# Exploring an antibody interface on 6-carboxy-5,6,7,8-tetrahydropterin synthase

The surface this antibody Fv covers on 6-carboxy-5,6,7,8-tetrahydropterin synthase is built mainly of strands and loops, with nonpolar side chains lying among histidines and positive charges.

Target sequence: MYAVEVRDHIMIAHSFKGAVFGPAQALHGATFVIDAAIMADTLDANAVVVDIGRAHEVLKGVLEPLNYKNLDTIPELAGKNTTTEFLTRHVYDRLAEAARDGKLGREGRDLKAIRVTISESHLARAWYEAPLWPGA

Starting binder: VH: EVQLVQSGAEVKKPGESLKISCKGSGYTFTDYEIGWVRQMPGKGLEWMGIIFPDDSMTRYSPSFQGQVTISADKSITTAYLQWSSLKASDTAMYYCARIKLSETSIDLDLWGQGTLVTVSS VL: DIVMTQTPLSSPVTLGQPASISCRSSQSLPPEQAFTGPSWLQQRPGQPPRLLIYETSKRASGVPDRFSGSGAGTDFTLKISRVEAEDVGVYYCMQFHNEAITFGGGTKVEIK

The predicted pose of the binder on its target:
């Protein structure tokens, strides 16, 4: 399986609910580095999975509503703990929709899967990976 | 010991190229964005652009888009500001600064000492 | 784009007397925006700027308590309760909005 990966970052503020989060229960800023890997079994006629410039534009568009925002105020995120793990799925869902709709510049059916990896620091990362076309 | 150290003063002629540097030390360079700020003689501060050295993503002020190139080499913890063809109006002090997040603000919490660029015929 | 307008342009002050610097932004930032608190920078003669106040009113490390920041909406103020000789310089307000940094035009504080 082939993959091409593009990277971007966002800077956000958020807070978590629950005593387990300790100081993170207060509003705080975080920089998240996002890696999006687009996977396919085949290369296209140009010998690529997708155009990297196009993939990066799509990723930037998915991240733009989050960047420089207080995530606690975004309606679809309000009341949720926007942990690194949670955000991997949030970003995945939007990239997968774009990929299925052909917005990566290749027919969605020609792509197999996406993995989204988010790093909060150089010490730890979380990821979510799923096929674009789950069985049945 | 946390610092940004910039390259030395430059005296140039119009039409010459130039690349000045900003080296970070004492902190994890790839965790922070670096911004470039121009200060023309006797004038205020002007935002030029930012780079995140970890991914090399850049964003420019509209006034500077296409006028300069901002880049970084994270392996030597250094950011750069570059002109392909200097103009006399590029005569200024140039600062790099680290961007740090706080609870409710984004701050330029660490500044380089500045690089004076003089462009004269 | 946001414009930050500072007044006065120059503030000559007698040693030991207060100084007050105003900064007005051209628009108020929406509540969903992170990092809406303005910052203040101090630039002493011949030196790079340094962070003085962040989050509208919090003093940066090593900043004396004679410096205070306040404000809300579009109107922000930096006060020096008792000006000392080392406070001579230019003060800039700064705000982050939509991936851009905007500086005020600066206010020169000097001893008369």
């Amino acid at each position: 399986m082939y993959a091409v990966e593009v990277r971007d970052h966002i800077m956000i503020a958020h807070s978590f609910k629950g005593a387990v989060f300790g100081p993170a229960q207060a509003l705080h800023g975080a920089t998240f580095v996002i890696d999006a890997a687009i996977m396919a079994d085949t290369l296209d006629a140009n010998a690529v999975v997708v155009d990297i410039g196009r993939a990066h534009e799509v990723l930037k568009g998915v991240l733009e509503p989050l960047n420089y925002k207080n995530l606690d105020t975004i309606p679809e995120l309000a009341g949720k703990n926007t942990t690194t793990e949670f955000l991997t799925r949030h970003v995945y869902d939007r990239l997968a929709e774009a990929a299925r709709d052909g917005k990566l510049g290749r027919e969605g059916r020609d792509l197999k899967a996406i993995r989204v990896t988010i790093s909060e620091s150089h010490l730890a990362r979380a990821w979510y990976e799923a096929p674009l076309w789950p069985g049945a | 010991e946390v610092q940004l150290v910039q390259s030395g003063a430059e005296v140039k002629k119009p039409g010459e190229s130039l690349k000045i540097s900003c080296k970070g030390s004492g902190y994890t360079f790839t965790d922070y964005e670096i911004g470039w700020v121009r200060q023309m003689p006797g004038k205020g501060l002007e935002w030029m652009g930012i780079i995140f050295p970890d991914d090399s993503m850049t964003r420019y002020s509209p006034s500077f888009q296409g006028q300069v190139t901002i880049s970084a080499d994270k392996s030597i913890t250094t950011a750069y500001l570059q002109w392909s063809s200097l103009k006399a109006s590029d005569t200024a002090m140039y600062y790099c600064a680290r961007i740090k997040l706080s609870e409710t603000s984004i701050d330029l919490d660490l500044w380089g000492q500045g690089t004076l660029v003089t462009v004269s015929s | 784009d946001i414009v930050m307008t500072q007044t006065p342009l120059s503030s000559p002050v007698t040693l030991g007397q207060p100084a007050s610097i105003s900064c007005r932004s051209s628009q108020s930032l929406p509540p969903e925006q992170a990092f809406t608190g303005p910052s203040w920078l101090q630039q002493r003669p011949g030196q790079p700027p340094r962070l003085l106040i962040y989050e509208t009113s919090k003093r940066a490390s090593g900043v004396p308590d004679r410096f205070s920041g306040s404000g809300a909406g579009t109107d922000f103020t930096l006060k020096i309760s008792r000006v000392e000789a080392e406070d001579v310089g230019v003060y800039y307000c700064m705000q982050f909005h939509n991936e851009a940094i905007t500086f005020g035009g600066g206010t020169k504080v000097e001893i008369k």

All structures and outcomes here are computed rather than measured. Numbering runs sequentially along each chain, not by an antibody scheme. Each mutant is made from, and compared with, the incumbent, the best design so far.

## VH L to H at position 101

VH L101, in CDR-H3, rests against target M11, G29 and A30. Hypothetically, would histidine make binding worse or better?

Far worse, by prediction. No reliable bound arrangement emerges, probably because a polar ring suits this nonpolar patch poorly.

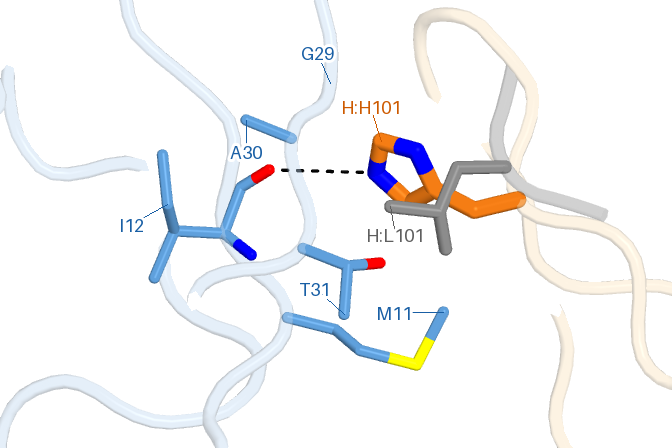
VH L to H at position 101, with the old side chain gray, the new one orange, and target M11, I12, G29, A30 and T31 blue. Here and below, any dashes link polar atoms that lie close in one sampled model; the discussion ignores those that don't recur across predictions.

## VH M to F at position 57

VH M57, in CDR-H2, touches target H56. Does phenylalanine make the association less stable?

No, the predicted association becomes more stable, and this mutant becomes the incumbent. VH F57 lies against target H9, and the salt bridge to target R7 passes from VH D54 to D55. Like-charge pairings disappear between VH D55 and target D8, and between VH K74 and target R7. This rearrangement may matter more than the ring itself.

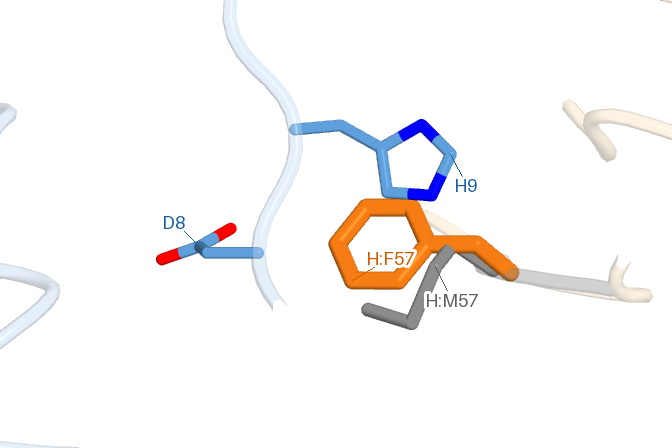
VH M to F at position 57 near target D8 and H9, with the old binder laid onto the new pose.

## VL Q to L at position 33

VL Q33, in CDR-L1, hydrogen-bonds to the backbone of target Y68. Would you expect leucine to help engagement?

No, it is predicted to hinder it. Leucine meets target K69 but cannot form that side-chain hydrogen bond, which likely explains the loss.

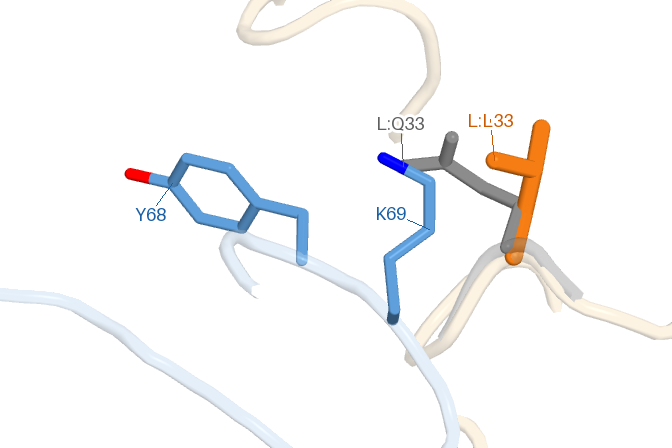
VL Q to L at position 33, beside target Y68 and K69.

## VH I to L at position 99

VH I99, in CDR-H3, makes no lasting target contact. How does a leucine mutant fare against the incumbent?

It fares worse in the model. Leucine makes no lasting contact either, but the salt bridge to target R7 reverts to VH D54 and the like-charge pairings return, suggesting an indirect effect on how the binder sits.

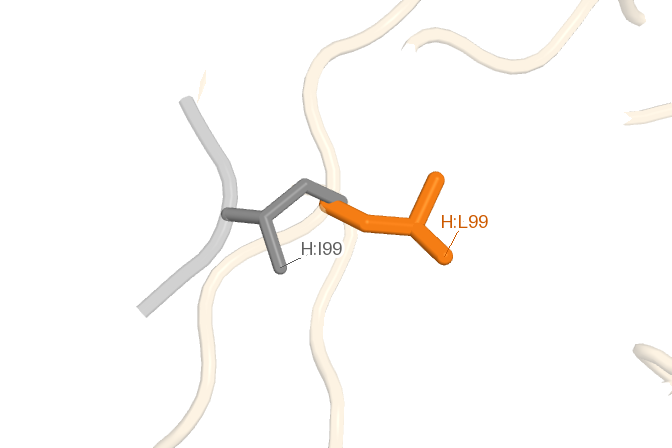
VH I to L at position 99, with no target residue near enough to draw.

## VH D to N at position 55

VH D55, in CDR-H2, forms a salt bridge with target R7 and a hydrogen bond with target H9. With asparagine, is predicted binding up, down or flat?

Down. Asparagine still touches target R7 but loses both bonds, and contacts gained elsewhere fail to compensate. The negative charge appears to matter.

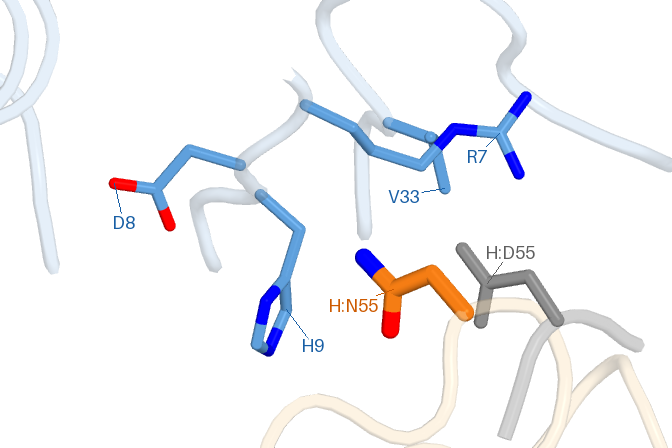
VH D to N at position 55, with target R7, D8, H9 and V33.

## VH E to W at position 33, S to G at 102 and T to S at 104

VH E33, in CDR-H1, touches target M11 and hydrogen-bonds to target T31. In CDR-H3, VH S102 grazes target G29, while VH T104 has no steady partner. Would tryptophan, glycine and serine, respectively, make binding worse or better?

Better, by prediction, and all three are carried forward. VH W33 covers target H9, M11 and T31 and keeps a hydrogen bond to the last, while contacts at the other two positions look unchanged. The broad indole is a plausible contributor, but no mutant isolates it.

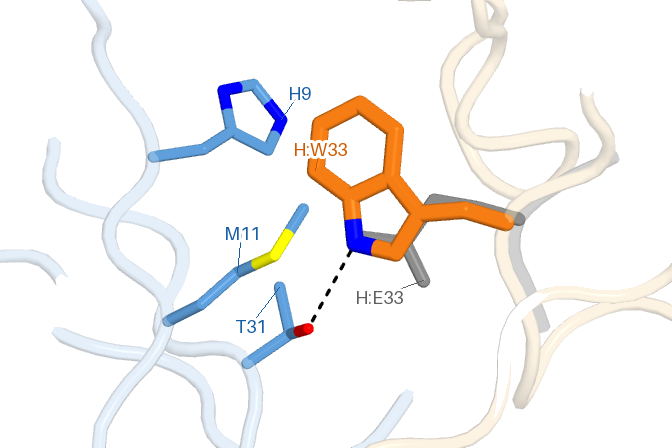
VH E to W at position 33, with target H9, M11 and T31.

## VH E to A at position 103

VH E103, in CDR-H3, leans on target L27. Does alanine make the association less stable?

No, the modelled association becomes more stable, giving a new incumbent. Alanine keeps the same contact, so the benefit may come from removing a charge beside a nonpolar side chain.

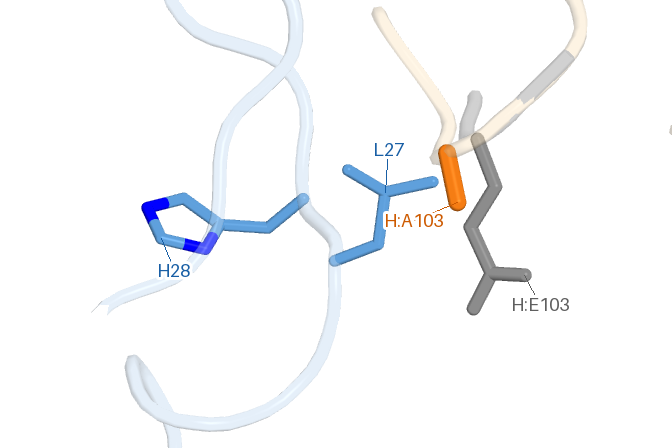
VH E to A at position 103, beside target L27 and H28.

## VH D to S at position 54, VH A to R at 103 and VL F to Y at 96

VH D54 brushes target H122, VH A103 meets target L27, and VL F96, in CDR-L3, contacts target M11 and Y68. Would you expect serine, arginine and tyrosine there to help engagement?

No, they are predicted to hinder it severely, leaving no trustworthy pose. A bulky, charged arginine beside target L27 is one suspect, though any of the changes could contribute.

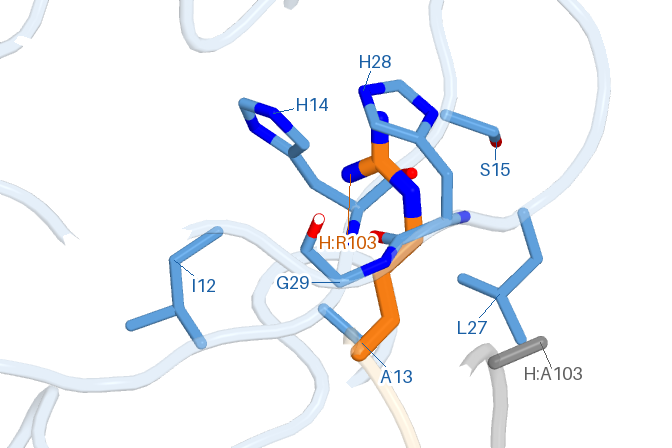
VH A to R at position 103, laid onto the earlier design's pose, with target I12, A13, H14, S15, L27, H28 and G29.

## VH F to G at position 52

VH F52, in CDR-H2, spans target H9, T31 and V33. How does a glycine mutant fare against the incumbent?

It fares far worse in the prediction and cannot be placed reliably. Removing the side chain probably leaves a gap over these strands.

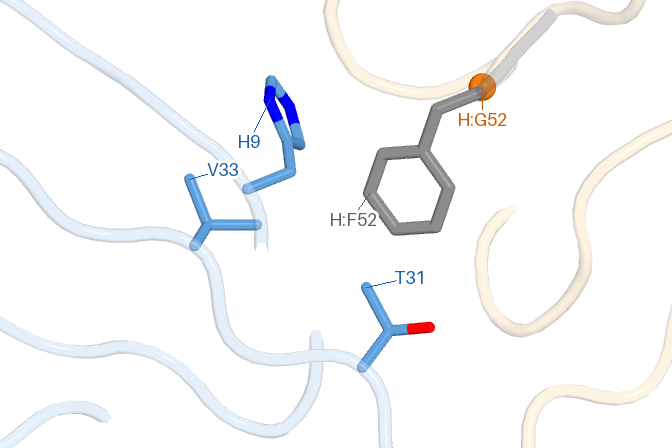
VH F to G at position 52, laid onto the earlier design's pose, with target H9, T31 and V33.

## VL N to Q at position 98

VL N98, in CDR-L3, only grazes target Y68. Does glutamine send predicted binding up or down, or leave it flat?

Flat, so the incumbent stays. The longer amide makes the same marginal contact, suggesting that little depends on it.

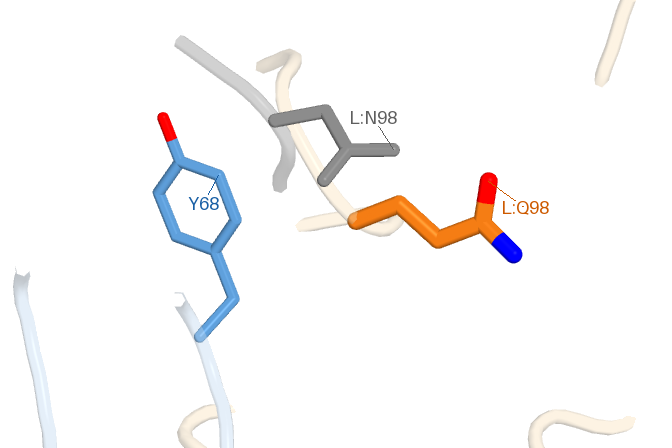
VL N to Q at position 98, near target Y68.

## VH T to N at position 28, VL A to W at 34 and VL F to Y at 35

VH T28, in CDR-H1, touches target H122. In CDR-L1, VL A34 skims target Y68, K69 and N70, while VL F35 nestles against target M11, I12, A13, Y68 and K69. Would asparagine, tryptophan and tyrosine make binding worse or better?

Far worse, as computed. VH N28 hydrogen-bonds to target H122. VL W34 takes over the phenylalanine's patch, and VL Y35 loses steady contact, including a backbone hydrogen bond to target Y68. That displacement may be the cost, although the changes are not tested separately.

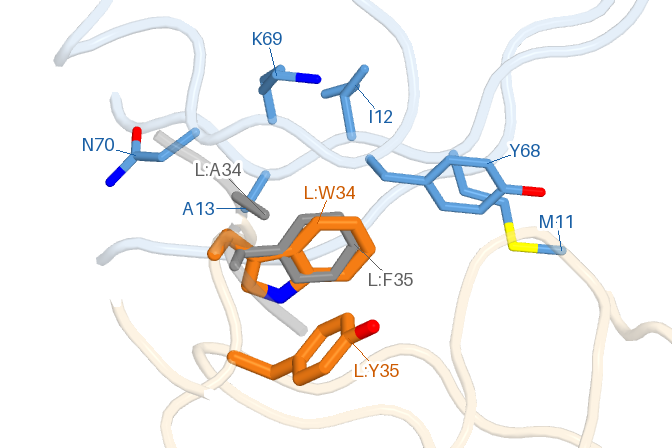
VL A to W at position 34 and F to Y at 35, with target M11, I12, A13, Y68, K69 and N70.

## VH F to S at position 57

VH F57 lies against target H9. Does serine make the association less stable?

No, predicted stability is about the same, and phenylalanine stays. Serine scarcely reaches target H9, but VH D31 gains a hydrogen bond to the backbone of target H122, and VH D55 settles against target R7. The ring seems dispensable in this setting.

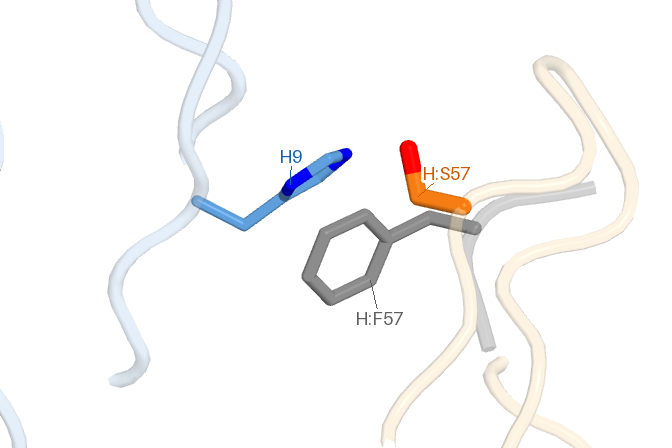
VH F to S at position 57, beside target H9.

## VH T to I at position 30, F to I at 57 and A to E at 103

VH T30, in CDR-H1, brushes target H122, while VH F57 and A103 touch target H9 and L27, respectively. Would you expect two isoleucines and a glutamate to help engagement?

No, they are predicted to hinder it greatly. Each new side chain rests on its predecessor's partner, so contacts alone do not explain the drop. Glutamate probably contributes, given the earlier gain from removing it.

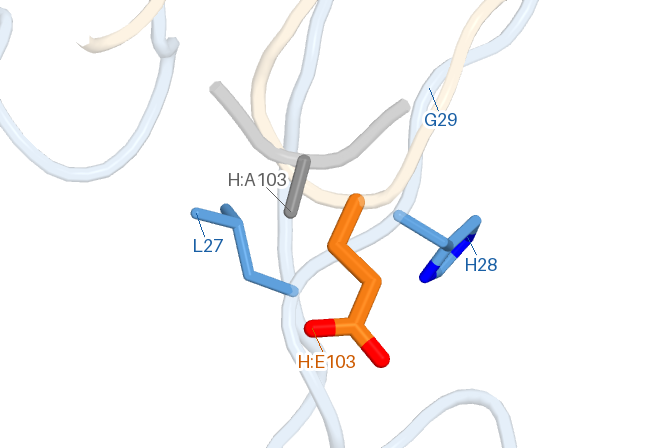
VH A to E at position 103, with target L27, H28 and G29.

## VH F to L at position 52

VH F52 covers target H9, T31 and V33. How does a leucine mutant fare against the incumbent?

It fares about equally in the model and is not kept. Leucine touches the same residues lightly, and VH T30 gains a hydrogen bond to target H122. Unlike glycine, it may retain enough nonpolar bulk.

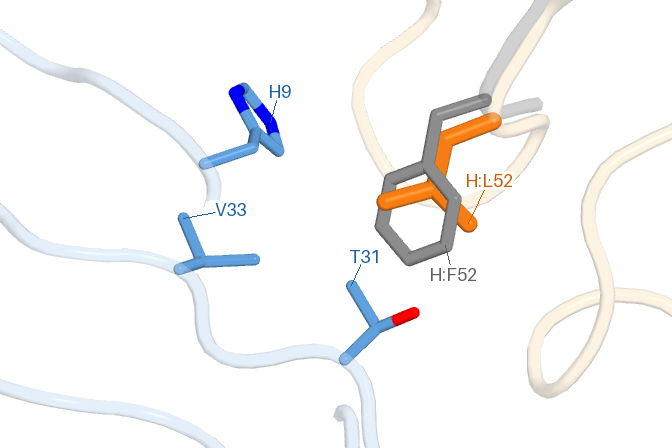
VH F to L at position 52, with target H9, T31 and V33.

## VH T to Y at position 28, VH L to M at 101 and VL N to M at 98

VH T28 meets target H122, VH L101 covers target M11, G29 and A30, and VL N98 skims target Y68. With tyrosine and two methionines, is predicted binding up, down or flat?

Flat, and the incumbent stands. Each position keeps its partners, while VH D31 gains contact with target H122 and VL Q33 with target Y68. Methionine plausibly preserves the nonpolar fit at VH position 101 that histidine lacks.

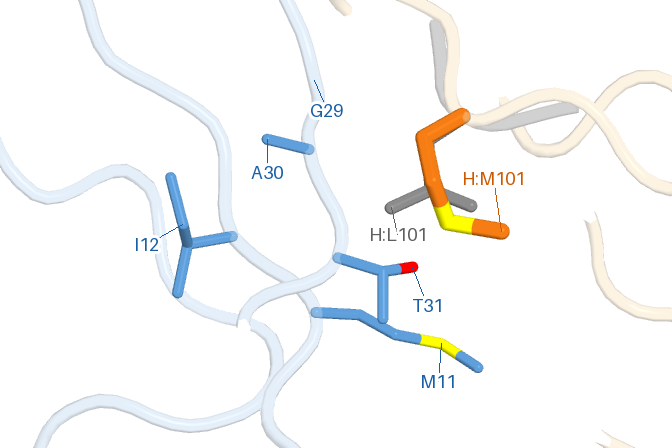
VH L to M at position 101, with target M11, I12, G29, A30 and T31.

## What this target wants from a binder

The best design is predicted to bind far better than the start. Its changes are all in VH: E to W at position 33, M to F at 57, S to G at 102, E to A at 103 and T to S at 104.

Final binder: VH: EVQLVQSGAEVKKPGESLKISCKGSGYTFTDYWIGWVRQMPGKGLEWMGIIFPDDSFTRYSPSFQGQVTISADKSITTAYLQWSSLKASDTAMYYCARIKLGASSIDLDLWGQGTLVTVSS VL: DIVMTQTPLSSPVTLGQPASISCRSSQSLPPEQAFTGPSWLQQRPGQPPRLLIYETSKRASGVPDRFSGSGAGTDFTLKISRVEAEDVGVYYCMQFHNEAITFGGGTKVEIK

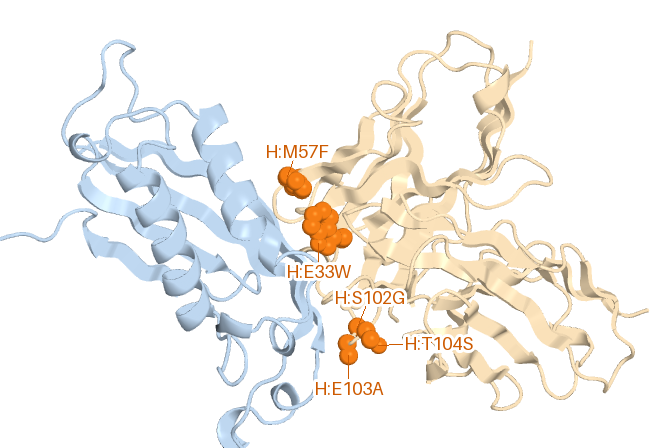
The whole final complex, with the target pale blue, the binder pale orange, and side chains that differ from the start as orange spheres.

The predictions favor nonpolar cover over the target's strands around H9, M11 and T31. The best design supplies it with VH W33, F52 and L101, and leucine at VH 52 or methionine at VH 101 appears acceptable. They also favor a negative charge at VH 55, facing target R7, and a small, uncharged side chain at VH 103, beside target L27.

Around target Y68, the modelled interface uses the aromatic VL F35 and F96, along with VH I106, and glutamine is preferred to leucine at VL 33. VH 57 and VL 98 appear more forgiving.

The predictions argue against emptying VH 52, neutralizing VH 55, placing a polar ring at VH 101 or a charge at VH 103 and, less certainly, crowding out VL F35. They also favor keeping VH I99, even though it has no steady contact with the target.